The target, an RNA polymerase sigma factor of the sigma-70 family (possibly one domain of it): MTAREFLNRPFILNNKINDKKIKLGYYRELSCSVSSPGFEEHYSSNRNIKAPFERYLEKIDALEEELAEDYKKLEELRCELDSAIDLVEDPMEQMILRYRYIELKSMPEISVQMYYSLRWTKRLHRRALDSFERSHP

The starting binder, a nanobody numbered sequentially along its chain: QVQLVEYGGGSVQAGGYLRLSCVASGSISSISKMGWYRQAPGKERELVASITSGGTTFYADSVKGRFTISRDNAKNTVYLQMNSLKPEDTAVYYCAALIKRGPPHLYWGQGTQVTVSS

Folding the sequences together gives this model.
């Protein structure tokens, strides 16, 4: 796993979380539009087949459970990154890695936060990645 | 908030020595790492040395063997002993403190001038 792949794991998971939140909203809307709970039971011989709105409620419950596990995993990834970034010797380089990969700030946002030009912020970020790679063979 | 004040700058002849100190005050229990940086005119600020709260040190290649960073926890002070000074060491020296908990933040002192004449 490359240093960039390792450091980007919270960002990737955060995007998956956001996608699931959108899907959850969609299923919640569908559950409000399907209100005939007994219809499928009348046409099925399988006692385990559930009404359409109950299937949406099951999907909602499943997504909420996945999201809870994803948030737990996100916190574990942030702790892992915190420990790995601690090995970088330069405090300025550590700070940019934390802003970028733990706080998930964009390079322009980091430049404003640190009071640097965008060009110098990008160069400092490159140096920080090189230092991180040296700390993690 | 953390405040940092540097002391000990000045002018010396090449081959001389200086000892810088940085006194920290405020929310100092949050500091995970402290460092000394320097900036010569027209150049970018560069790391000289750093020390963790646990005492682990790092030195830039240009100062290894000549400079020593240390700390006195009772006085909340970090020192930079600078030996065998060269004209190339002429710069403003800045103390910095990193807080990594919550939003990360790097605090700076105002700087102290070090001038090494040949």
């Amino acid at each position: 796993m490359t240093a960039r792949e390792f450091l980007n794991r919270p960002f990737i998971l955060n995007n998956k979380i956001n996608d699931k939140k959108i899907k959850l909203g969609y299923y919640r809307e569908l559950s409000c539009s399907v209100s005939s709970p007994g219809f499928e039971e009348h046409y099925s011989s399988n006692r385990n087949i559930k009404a359409p709105f109950e299937r949406y409620l099951e999907k909602i419950d499943a997504l909420e459970e996945e999201l809870a596990e994803d948030y737990k995993k996100l916190e574990e990834l942030r702790c892992e990154l915190d420990s790995a970034i601690d090995l970088v010797e330069d405090p300025m380089e550590q700070m940019i890695l934390r802003y970028r990969y733990i706080e998930l700030k964009s390079m322009p946002e980091i430049s404003v936060q640190m009071y640097y030009s965008l060009r110098w912020t990008k160069r400092l970020h490159r140096r920080a990645l090189d230092s991180f790679e040296r700390s993690h063979p | 908030q953390v405040q940092l004040v540097e002391y000990g700058g000045g002018s010396v002849q090449a081959g001389g020595y200086l000892r810088l100190s940085c006194v920290a005050s405020g929310s100092i229990s949050s500091i995970s790492k402290m460092g000394w940086y320097r900036q010569a005119p027209g150049k970018e600020r560069e790391l000289v040395a750093s020390i963790t709260s646990g005492g682990t040190t790092f030195y830039a290649d240009s100062v290894k063997g000549r400079f020593t960073i240390s700390r006195d926890n009772a006085k909340n002070t970090v020192y930079l002993q600078m030996n065998s000074l060269k004209p190339e060491d002429t710069a403003v020296y800045y103390c910095a403190a990193l807080i990594k908990r919550g939003p990360p933040h790097l605090y700076w002192g105002q700087g102290t001038q070090v001038t090494v004449s040949s």

The site ran from a helix carrying target D82 and D86, through the V88–D90 loop, into a helix presenting P91, M92, Q94, M95, R98 and Y99, with E103 and R123 at the edges. All structures and binding effects here were computed, not measured. Each variant was made from, and compared with, the best design so far, called the parent.

The first variant changed F to N at position 58, G to R at 102 and L to R at 106. In CDR2, F58 lay against target E89; in CDR3, G102 grazed target E103 and L106 rested on M92 and M95. The target was predicted to be engaged far worse than by the parent, with no reliable pose. A charge against two methionines may have been costly, though no edit was isolated.

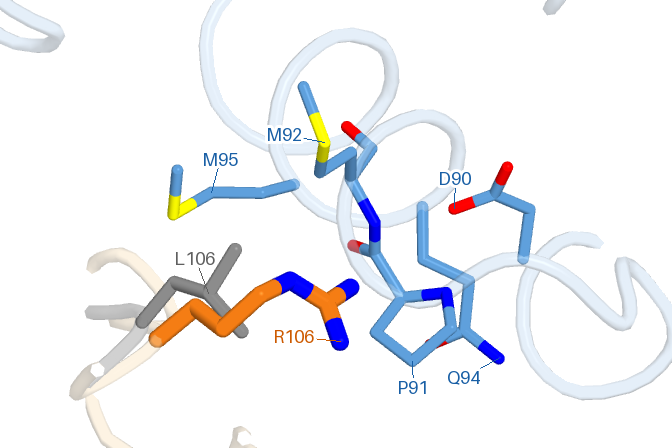
L to R at 106 on the parent's pose near target M92 and M95, with the old side chain gray, the new orange and target residues blue. Each close-up shows one of several predicted models, with close polar atoms joined by dashes; a bond that most other predictions lack is treated as absent in the text.

Next came K to Y at position 33, in CDR1. The lysine hydrogen-bonded to the backbone of target V88 and E89 and touched P91. Modelled binding deteriorated sharply, and the binder found no settled position. A rigid, neutral ring probably could not replace a flexible, positive donor.

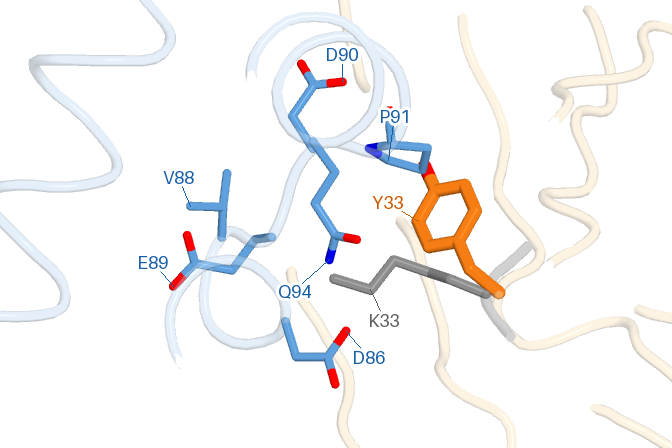
K to Y at 33 on the parent's pose, near target V88, E89 and P91.

One variant combined L to Y at position 98, K to V at 100 and L to F at 106. L98 sat on target P91, Q94 and M95, K100 formed salt bridges with target D82 and D86, and L106 covered the methionines. The complex was predicted to be far less tight, its geometry unresolved. Valine cannot form salt bridges, and the rings may have crowded the helix.

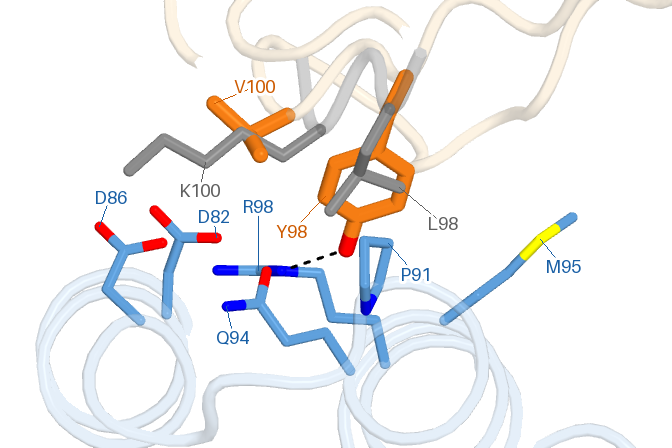
K to V at 100 and L to Y at 98, near target D82, D86, P91 and M95.

Another changed G to L at position 102, P to N at 103 and L to V at 106. The first two only brushed target E103, while L106 lay on M92 and M95. Predicted engagement was much poorer, without a dependable pose. Glycine and proline often set a loop's shape, so their replacement may have disturbed CDR3.

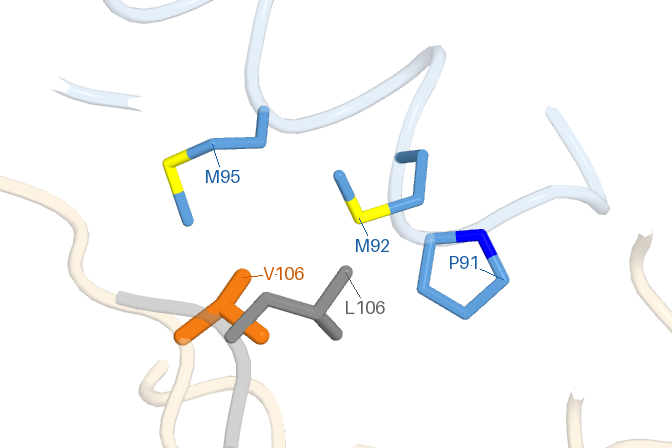
L to V at 106, near target P91, M92 and M95.

F to Y at position 58 came with L to K at 98 and K to Y at 100. The old residues met target E89, the P91–M95 patch and the aspartate pair, respectively. Computed binding fell steeply, and no trustworthy complex emerged. Plausibly, charge had been added to a mostly nonpolar patch and removed from an acidic one.

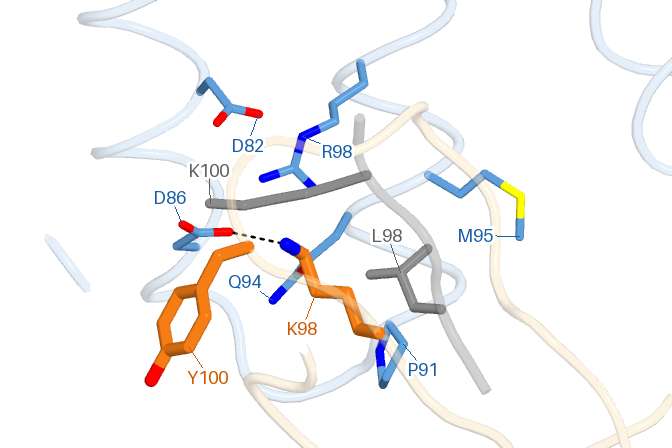
L to K at 98 and K to Y at 100, near target D82, D86, P91 and M95.

The next edits were S to N at position 50, L to I at 98 and P to L at 104. S50 hydrogen-bonded to the target E89 backbone and touched P91, which L98 also covered. P104 lay against target R98, Y99 and E103, its backbone hydrogen-bonded to Y99. The modelled complex was far weaker and its arrangement uncertain. Losing proline's rigidity was one possible cause among three edits.

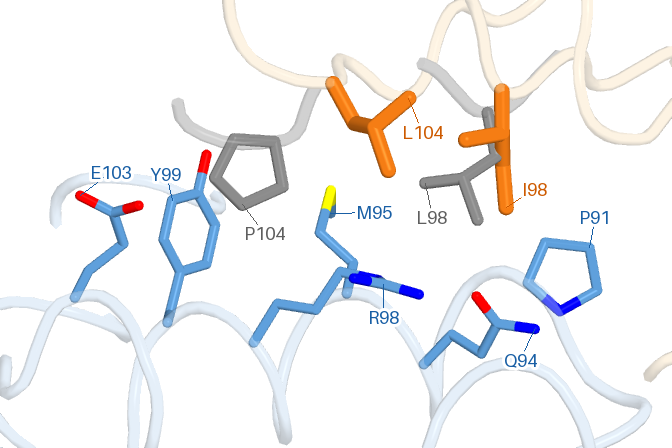
P to L at 104 and L to I at 98 on the parent's pose, near target M95, R98 and Y99.

K to G at position 33 replaced the lysine that bonded to the backbone of target V88 and E89. The target was predicted to be engaged plainly worse. G33 made no lasting contact, suggesting that the long side chain helped hold the target loop.

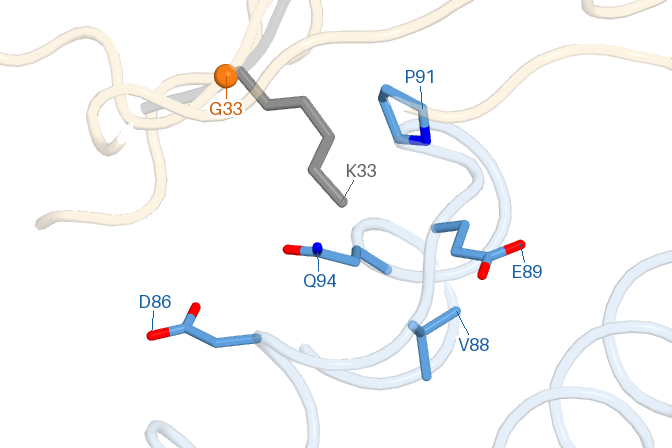
K to G at 33, near target V88, E89 and P91.

A further variant changed T to N at position 52, L to W at 98 and K to R at 100. T52 had no regular contact, L98 sat on target P91, Q94 and M95, and K100 paired with D82 and D86 close to target R98. Expected binding deteriorated greatly, leaving no credible pose. Arginine preserved the charge, so bulk at 98 or 100 was a candidate explanation.

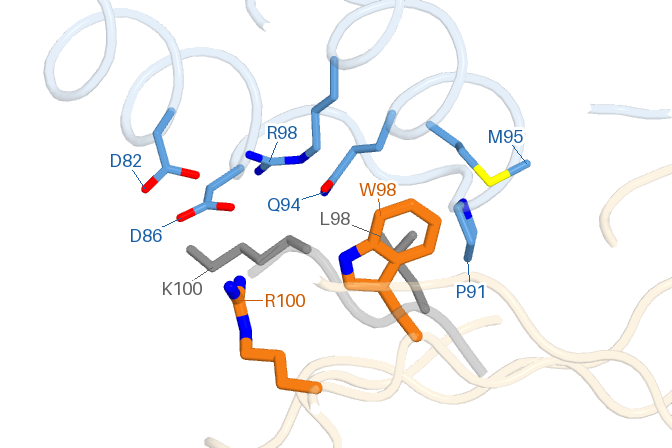
K to R at 100 and L to W at 98 on the parent's pose, near target D82, D86 and M95.

I to T at position 28 altered a CDR1 residue with no persistent target contact. The complex was predicted to bind more tightly, and this variant became the parent. T28 also stayed clear of the target, so the contacts did not explain the gain.

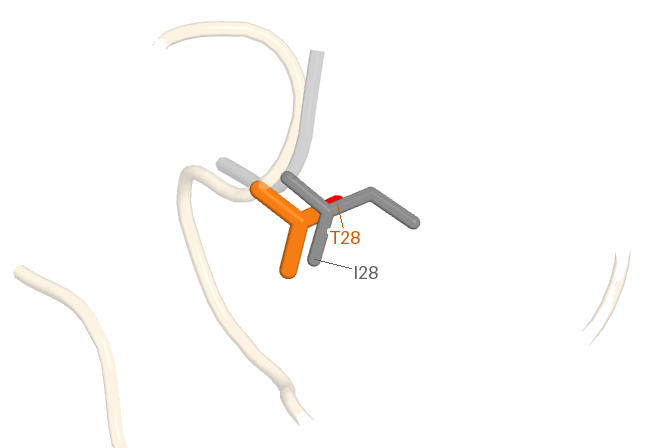
I to T at 28, with no target residue close enough to draw.

Then came L to W at position 98, P to W at 104 and L to F at 106. Together the old residues covered the target surface from P91 to Y99. Modelled engagement was far worse, with no convincing placement. Three large rings probably overfilled the space against the helix.

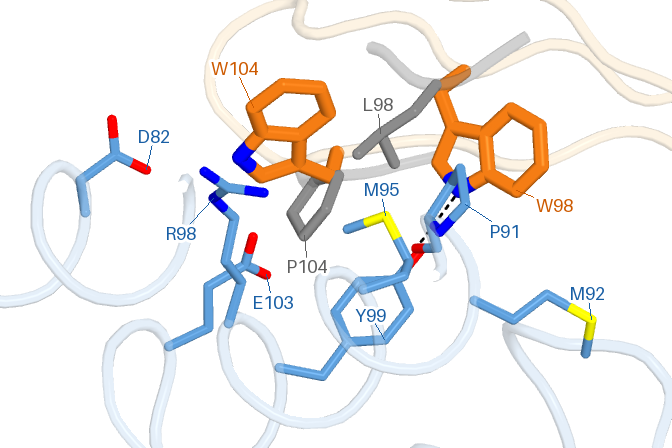
P to W at 104 and L to W at 98, near target P91, M95, R98 and Y99.

S to L at position 50 accompanied P to I at 104 and L to E at 106. S50 bonded to the target E89 backbone, P104 met R98 and Y99, and L106 touched the methionines. Predicted binding dropped heavily, and the pose was undetermined. The lost hydroxyl, a looser loop or an acid on a nonpolar surface could each have contributed.

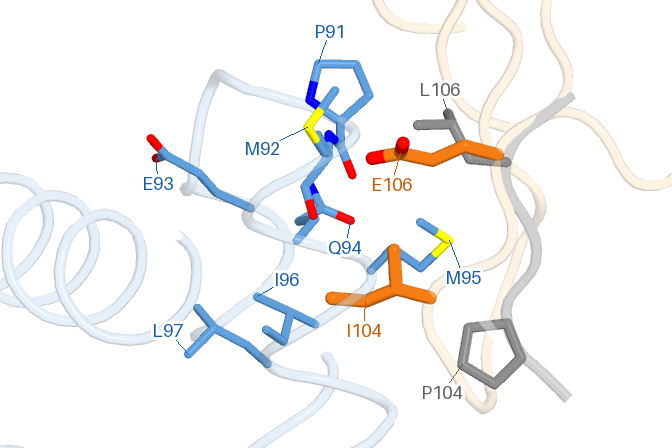
P to I at 104 and L to E at 106 on the parent's pose, near target P91, M92 and M95.

F to K at position 58 replaced the ring lying against target E89. The complex was computed to be much less tight, with no reliable geometry. Although lysine complements glutamate in charge, this position apparently depended on a flat packing surface.

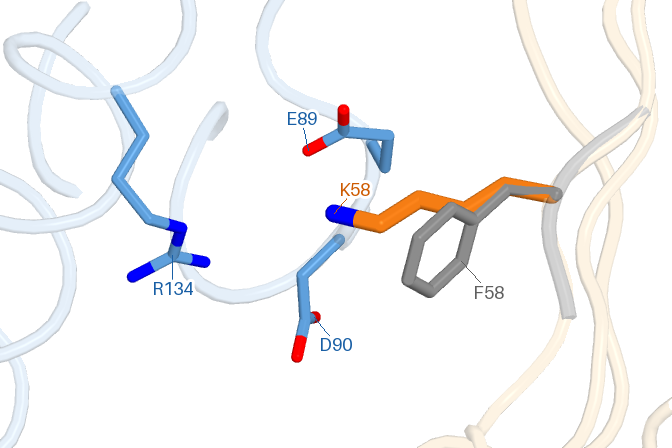
F to K at 58 on the parent's pose, near target E89 and D90.

Another variant combined K to R at position 33, F to Y at 58 and H to K at 105. K33 held the backbone of target V88 and E89, F58 lay against E89, and H105 skimmed M95 and Y99. The target was predicted to be engaged better, and all three edits were carried forward. R33 hydrogen-bonded to the target D86 backbone and rested on E89 and P91. Y58 stayed against E89, K105 just reached M95, and binder S50 lost its contact with P91. Keeping a positive donor at 33 and a ring at 58 probably suited the target loop, though credit could not be divided. The earlier loss involving Y58 now seemed more likely due to its companion edits.

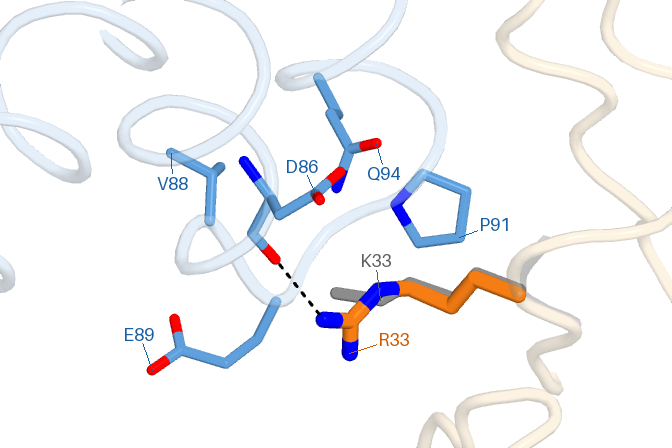
K to R at 33, near target D86, V88, E89 and P91.

M to T at position 34 came with R to L at 101 and L to V at 106. M34 had no steady contact, R101 grazed target D82, and L106 lay on M92 and M95. Modelled binding improved, making this the parent. T34 and L101 made no lasting contacts, while V106 touched target P91 as well as both methionines. Binder R33 gained a hydrogen bond to the V88 backbone and binder L47 reached E89, while binder Y37 no longer packed against M92. The smaller valine may have let the interface settle closer, but it was never tested alone and had also appeared in a much poorer variant.

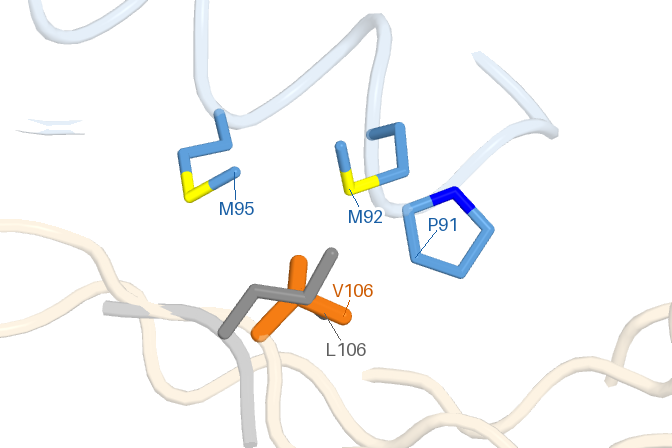
L to V at 106, near target P91, M92 and M95.

K to W at position 105 changed a residue that only skimmed target M95. The predicted complex was far weaker and lacked a dependable pose. So slight a contact did not explain this; the large ring may have displaced CDR3.

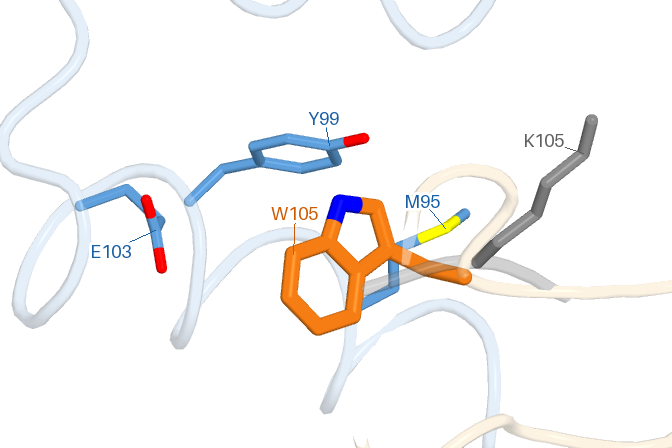
K to W at 105 on the parent's pose, near target M95, Y99 and E103.

S to R at position 50 was combined with P to S at 103 and K to M at 105. S50 bonded to the target E89 backbone, while P103 and K105 lightly touched Y99 and M95, respectively. Computed engagement was far worse, with no settled arrangement. Arginine may have been too large for the serine's place, or CDR3 too flexible without the proline.

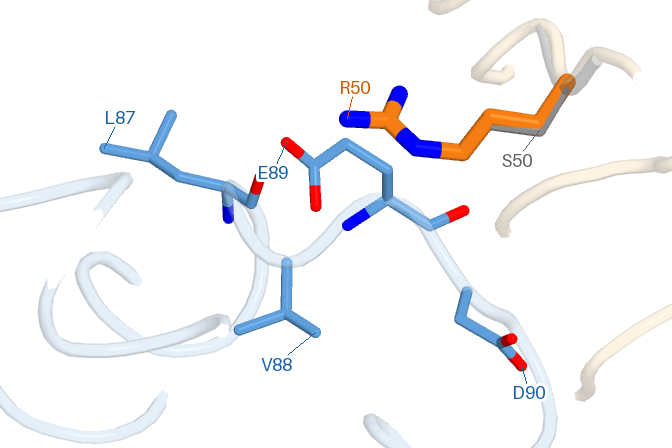
S to R at 50 on the parent's pose, near target V88, E89 and D90.

The best design carried T28, R33, T34, Y58, L101, K105 and V106. Its predicted binding was far better than the start's, with a confidently modelled interface.

Its sequence: QVQLVEYGGGSVQAGGYLRLSCVASGSTSSISRTGWYRQAPGKERELVASITSGGTTYYADSVKGRFTISRDNAKNTVYLQMNSLKPEDTAVYYCAALIKLGPPKVYWGQGTQVTVSS

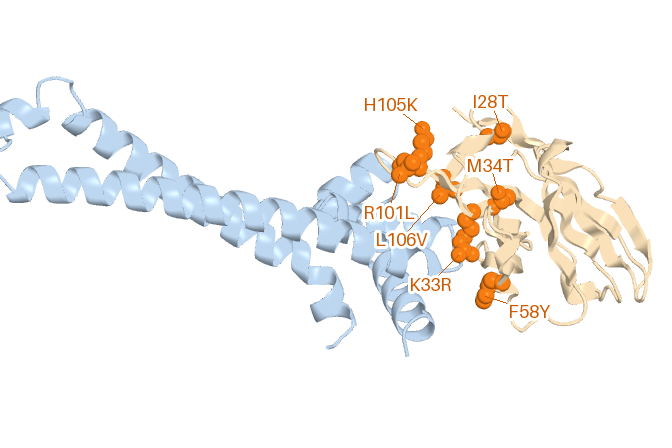
The final complex, target pale blue and binder pale orange, with side chains that differ from the start as orange spheres.

For the target's D86–D90 stretch, the predictions favored a long, positive hydrogen-bond donor at binder position 33, a small hydroxyl at 50 and an aromatic ring at 58. The target's P91–M92–M95 patch suited modest aliphatic side chains at 98 and 106, with binder P104 lying against target M95, R98 and Y99. Binder K100 supplied the charge for target D82 and D86. The unedited framework completed the interface: Y37 hydrogen-bonded to target D90 and the M92 backbone, L47 lay against E89 and D90, W108 against M92, and E44 formed salt bridges with R123 and R127.

The predictions disfavored tyrosine or glycine at 33, lysine at 58 and tryptophan at 105, each tested alone. Less certainly, since the edits came in groups, they argued against rings or charges at 98 and 106, and against replacing S50, K100 or the CDR3 glycine and prolines at 102–104.